Side-chain edits in a minibinder against a Pseudomonas DUF6392 protein

The target was a DUF6392 family protein from Pseudomonas: MKIAELEALIGYLGKSHADLIAMSVVPDAPLLQIFPESEIFFFEPEEGVEMSFSPDGKIFTRLFVTLKETTPSTTEYEGELPSGLAMDMDKTTVQEFFGVPKSSHDPVRLPKPTGWTGGWDTYNYDGHKFPGIELIFKYRADMVVETLVFKHQP

The starting minibinder was: GLLKIGKLVKKLVTSENREIVSEAFLLYIAYEEGDSEAFDKGYKELDELIESKDLKKDQKIIIDNFFALRSGNKEALEELKKLAKEKQ

Modelled complex:
Amino acid sequence: MKIAELEALIGYLGKSHADLIAMSVVPDAPLLQIFPESEIFFFEPEEGVEMSFSPDGKIFTRLFVTLKETTPSTTEYEGELPSGLAMDMDKTTVQEFFGVPKSSHDPVRLPKPTGWTGGWDTYNYDGHKFPGIELIFKYRADMVVETLVFKHQP
Amino acid sequence: GLLKIGKLVKKLVTSENREIVSEAFLLYIAYEEGDSEAFDKGYKELDELIESKDLKKDQKIIIDNFFALRSGNKEALEELKKLAKEKQ
């Protein structure tokens, strides 16, 4: 998608599914639920971009942008990115631009027999443009950014 | 993405494996979301569940291959697809 469309989605974090339908941002159709008891709801507006919705109120809480095809079922985002973000980033370049993260999760070994991941860093992405938004940089084991997660802070 | 993995997981679930599969999928989601609190809690709970239970053959196949997807293991995806076809 174009940068204006992506930034619009970032600005819509915190809105309900019903509001997004009324704004013609998403189709007037039910969200996909994987398990009734898990209450996890998704919509994929395009390859490399996914939206997740909270179970309570169907609030648009997270926007995922895939930078690398680490998981075989993912496709790299082919559009433009906001200032400071690029398809080819690692922890070093992230820290150079964004500074010290608000919080970090150390690399983890996923449950057996899986290998290591790079963990993630969380930043406030809330300047005047996107108040109340966090940006999470998800790292591969080699510390390359594989996924961007824009998250609404309640 | 998460949608495609979720659809595959839904095909793998049975009444007998629902607990372990749903716990594994929720942990996968918490990881993808970068939700540290949910991930740490789910990681501990799933690890305890695996250690404390006599997992059946299909449950073990699911667990062993499901998280291998995060390492880019394309063979794991094919193993899970094969298992889903056998269940369907």

All structures and changes in binding described here were computed, not measured.

The first mutant, L2I, left predicted binding unchanged. Like Leu2, the binder's Ile2 rested against the target's Phe42 and Phe64 and made a backbone hydrogen bond to Glu50, so this aromatic patch seemed to accept either isomer. The starting design remained the baseline, the best design so far.

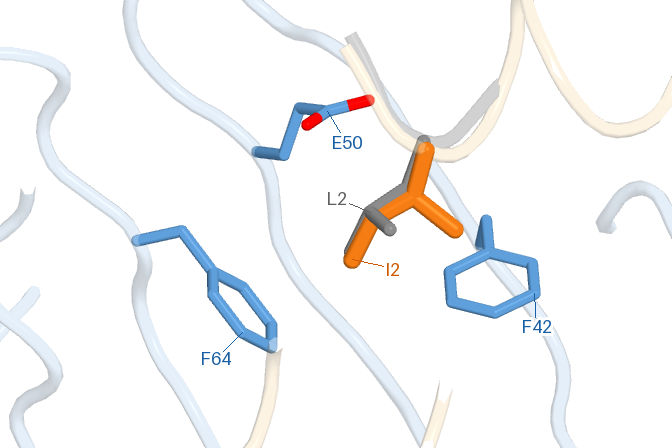
L2I, with the old side chain in gray, the new one in orange and target Phe42, Glu50 and Phe64 in blue. Here and below, any dashes link polar atoms that lie close in one sampled model; a bond that most other predictions lack is treated as absent in the text.

F39Q was predicted to destabilize the complex greatly and was discarded. In helix 3, the binder's Phe39 had nestled among target His105, Val108, Leu110 and Trp120, whereas glutamine only grazed the last three. A flexible, polar amide was probably a poor substitute for a broad ring on this largely hydrophobic surface.

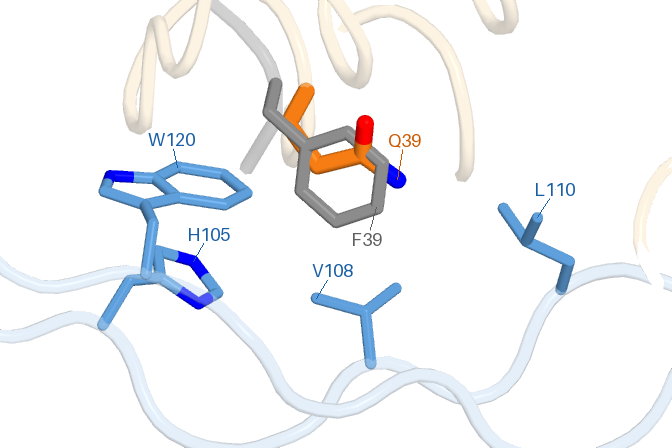
F39Q with target His105, Val108, Leu110 and Trp120.

S22V+Y31H, both in helix 2, gave a predicted gain and became the baseline. Binder Val22 kept serine's contact with target Phe35 and also reached Glu37. Binder His31 retained tyrosine's packing against target Leu110, Thr117 and Trp120, gave up that against Val108 and Lys138, and added a hydrogen bond to Thr117. Either valine's extra nonpolar surface or the new hydrogen bond could have helped, but neither edit was tested alone.

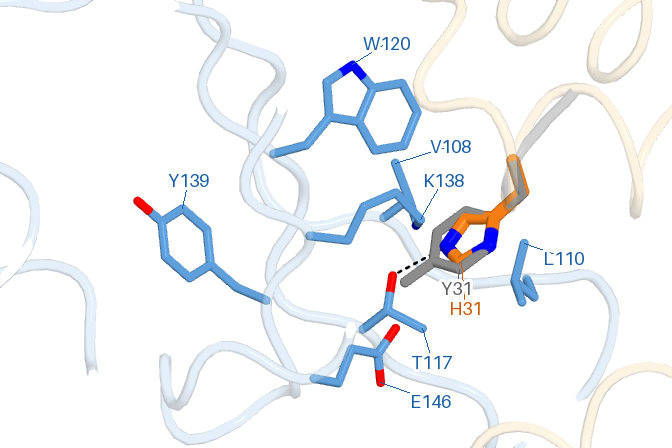
Y31H with target residues including Val108, Leu110, Thr117, Trp120 and Lys138.

With G6S+I63K, predicted binding stayed about the same, and neither edit was kept. Binder Ser6 leaned on target Ile34, which glycine had scarcely reached, while binder residue 63 remained at the fringe of target Lys112. The added positive charge was perhaps too peripheral to matter.

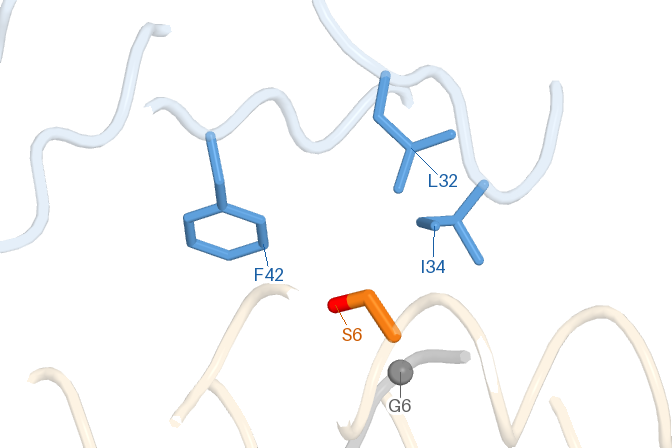
G6S with target Leu32, Ile34 and Phe42.

L2I, now on the S22V+Y31H baseline, again made no appreciable difference to predicted binding and was set aside. Isoleucine preserved the contacts with target Phe42, Phe64 and Glu50, consistent with a site that tolerated either branching pattern.

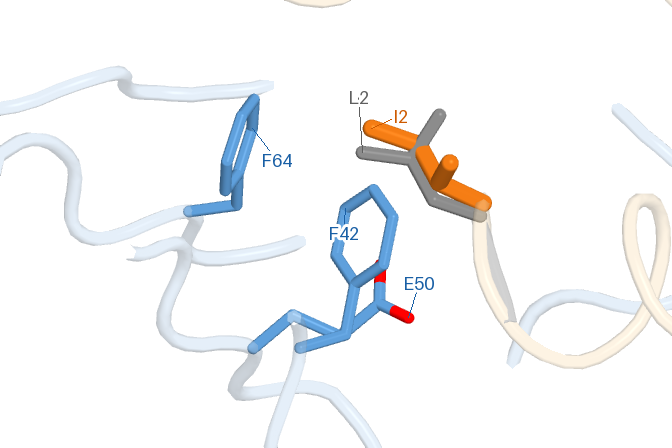
L2I with target Phe42, Glu50 and Phe64.

E33L+D35Q was predicted to weaken binding, so the baseline held. The binder's Glu33 in helix 2 and Asp35 in the following loop had each formed a salt bridge with target Arg62. Leu33 still lay against target Arg62 and Phe64 and added Ile40, but binder Gln35 made little contact. The extra packing apparently could not repay the loss of both charge pairs.

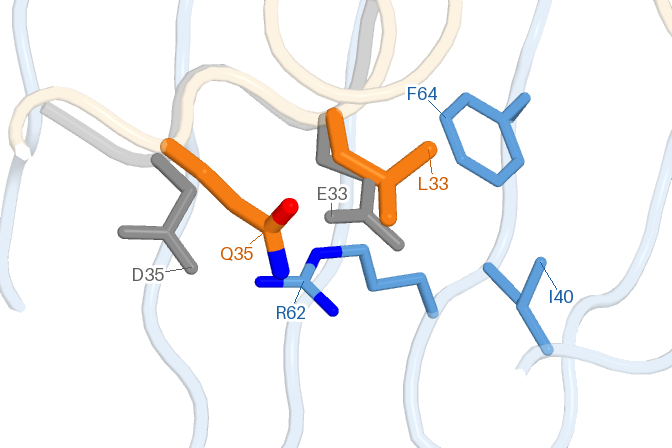
E33L+D35Q with target Ile40, Arg62 and Phe64.

Predicted binding was unchanged by V22M+E33D, which was not adopted. Binder Met22 covered target Phe35 and Glu37 as valine had. The binder's shorter Asp33 lost its packing against target Phe64 but held the salt bridge to Arg62, suggesting that charge mattered more than length here.

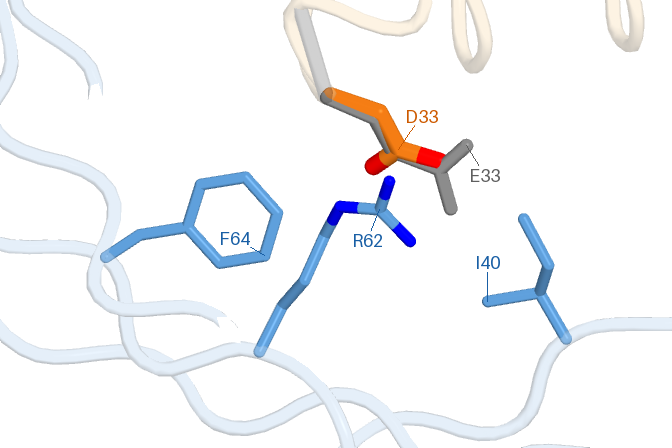
E33D with target Ile40, Arg62 and Phe64.

V9A, in helix 1, brought neither a predicted gain nor a loss, and valine stayed. Alanine still met the target's Phe35, so a methyl group seemed sufficient at this spot.

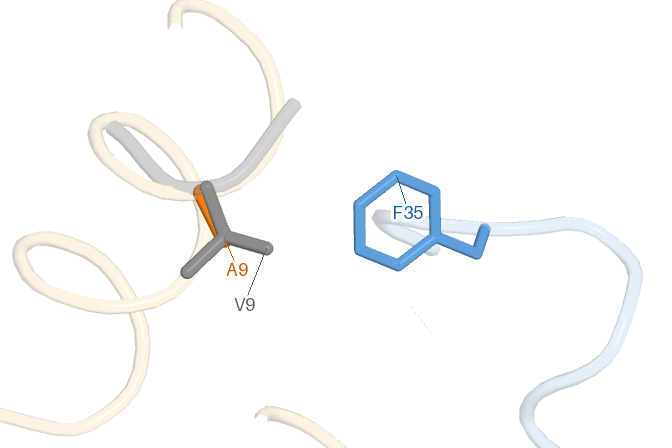
V9A with target Phe35.

The R18M mutant was predicted to bind about as well as the baseline and did not replace it. Binder Arg18, in helix 2, had formed a salt bridge with target Glu37, which methionine merely brushed. That bridge may have been worth little, as is common when water competes for both charges.

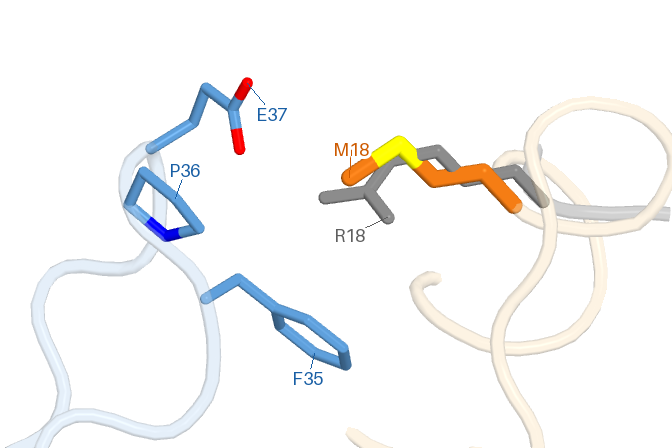
R18M with target Phe35, Pro36 and Glu37.

E32D had no clear effect on predicted binding and was left behind. In the baseline, binder Glu32 lay only loosely near target Phe64, Lys138 and Val149, and aspartate did the same. There was presumably little for a shorter acid to lose.

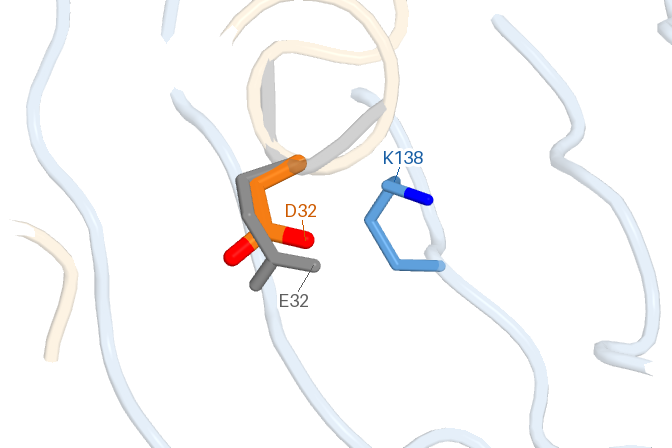
E32D with target Lys138.

V22D produced a predicted loss and was dropped. Binder Asp22 stayed against target Phe35 but lost valine's contact with Glu37. A carboxylate beside an aromatic ring and another acid was probably unfavorable, a problem that uncharged serine, valine and methionine had avoided.

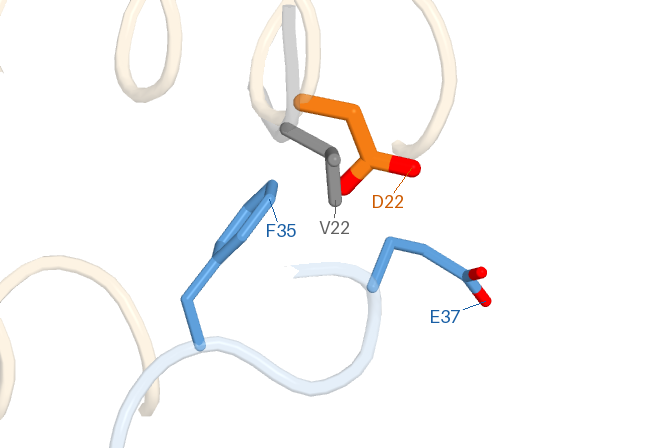
V22D with target Phe35 and Glu37.

D40N+A68F was predicted to destabilize the complex and was not kept. Binder Asn40 preserved aspartate's hydrogen bond to target His105. In helix 4, binder Phe68 settled on target Pro113 and Thr114, a loop that alanine had hardly touched. These contacts did not explain the loss, and the removed charge could not be separated from the added bulk.

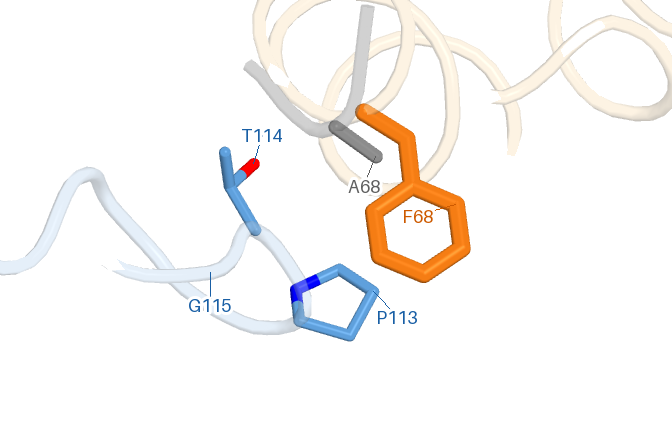
A68F with target Pro113, Thr114 and Gly115.

F39A reduced predicted binding, so phenylalanine stayed. The ring's contacts with target His105, Val108, Leu110 and Trp120 shrank to a faint touch on Trp120. Since both alanine and glutamine had fared poorly, this site appeared to need nonpolar bulk.

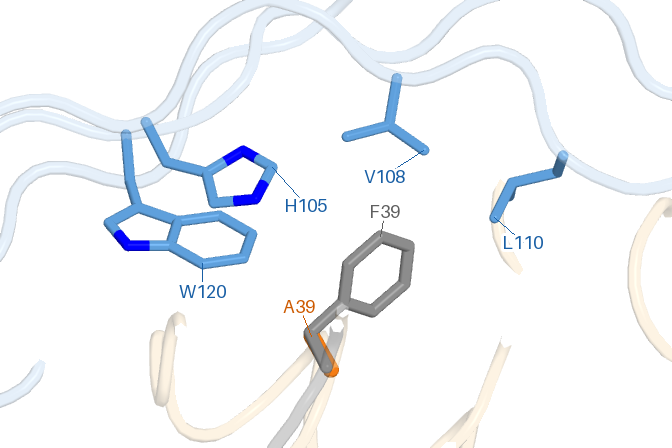
F39A with target His105, Val108, Leu110 and Trp120.

K7M+V13I left predicted binding level with the baseline, which stood. Binder Met7 lay against target Leu32, whereas lysine had only skimmed Ile34. In the loop after helix 1, binder Ile13 met target Phe35 as valine had. More hydrophobic surface here seemed to offer little.

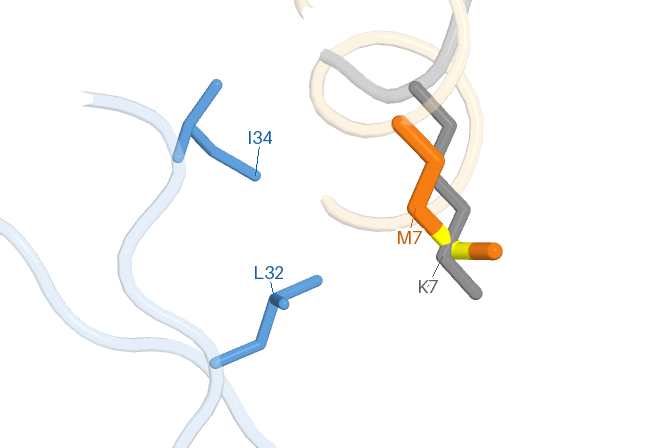
K7M with target Leu32 and Ile34.

S71A was predicted to strengthen binding and joined S22V+Y31H in the baseline. Binder Ser71, in helix 4, had made only glancing contact with target Thr70 and Thr114, while alanine sat against Gly115. Glycine leaves its backbone accessible, and a methyl group may have suited that surface better than a hydroxyl. Elsewhere, binder Leu3, Ile5 and Leu46 gained packing and contacts with target Thr70 were lost, so the effect may not have been purely local.

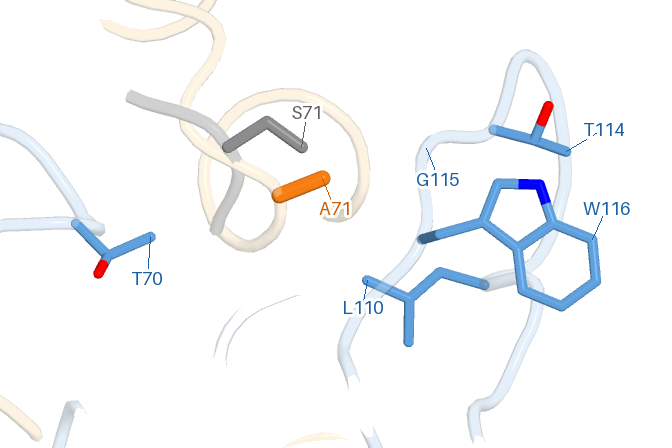
S71A with target Thr70, Leu110, Thr114, Gly115 and Trp116.

The E51K mutant was predicted to bind worse and was discarded. Neither side chain at this helix 3 position made lasting contact with the target, so direct contacts offered no explanation. The charge reversal may have acted indirectly, as packing against target Phe42, Pro72 and Pro111 was reduced elsewhere.

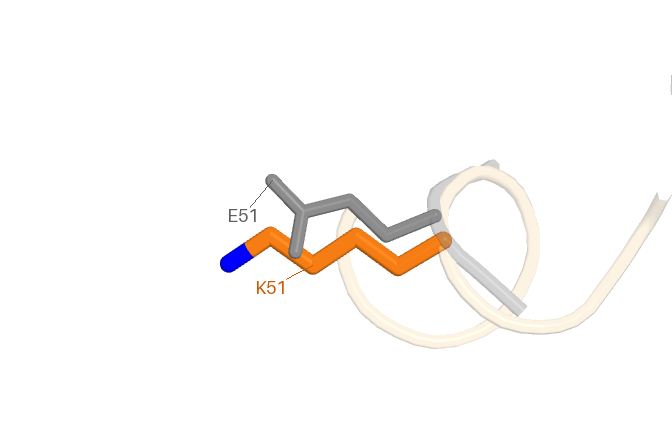
E51K, with no target residue near enough to be drawn.

For S36H+K74I, predicted binding was reduced, and the baseline stood. Binder His36 kept serine's hydrogen bond to target Trp120, added one to Ser103, and pressed against Ser104, His105 and Trp120. Binder Ile74, in helix 5, met target Pro72 as lysine had. The richer contacts did not account for the loss, and neither edit could be blamed alone.

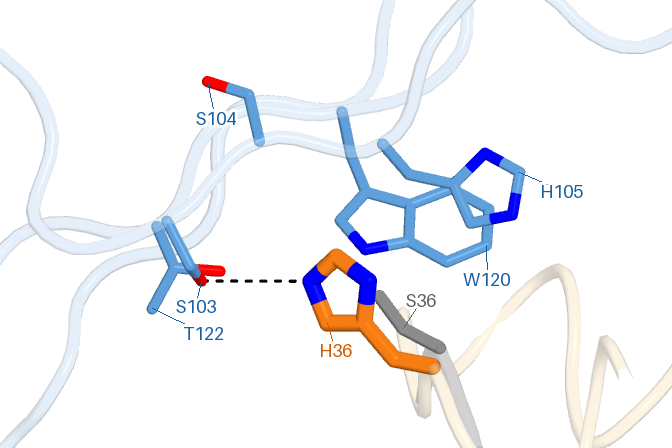
S36H with target Ser103, Ser104, His105, Trp120 and Thr122.

The best design overall carried S22V+Y31H+S71A and was predicted to bind far better than the start: GLLKIGKLVKKLVTSENREIVVEAFLLYIAHEEGDSEAFDKGYKELDELIESKDLKKDQKIIIDNFFALRAGNKEALEELKKLAKEKQ

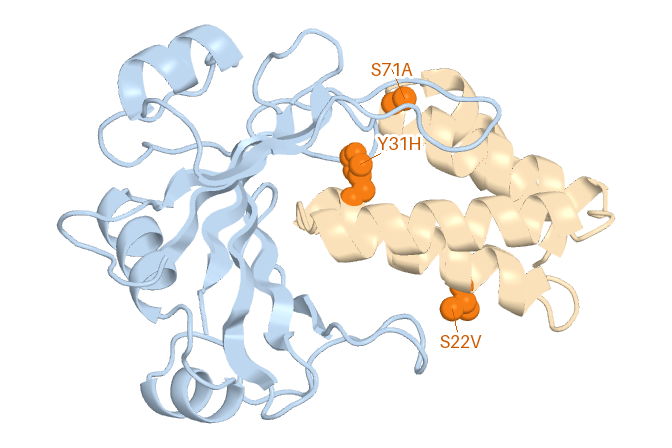
The final complex, with the target in pale blue, the binder in pale orange and the side chains changed by S22V+Y31H+S71A as orange spheres.

Against this target, the predictions favored a large hydrophobic ring at binder position 39, facing target His105, Val108 and Trp120, and acidic side chains at binder positions 33 and 35, tested together, beside target Arg62. They also favored alanine at binder position 71 against target Gly115, and the pairing of binder Val22, on target Phe35, with binder His31, hydrogen-bonded to target Thr117. Leucine or isoleucine served equally at binder position 2, against target Phe42 and Phe64, and binder positions 9, 18 and 32 tolerated the edits tried.

On the binder, the predictions argued against a small or polar residue at 39, an acid at 22, lysine at 51, and neutralizing both 33 and 35. They also disfavored D40N+A68F and S36H+K74I, in which larger side chains added contacts yet weakened predicted binding.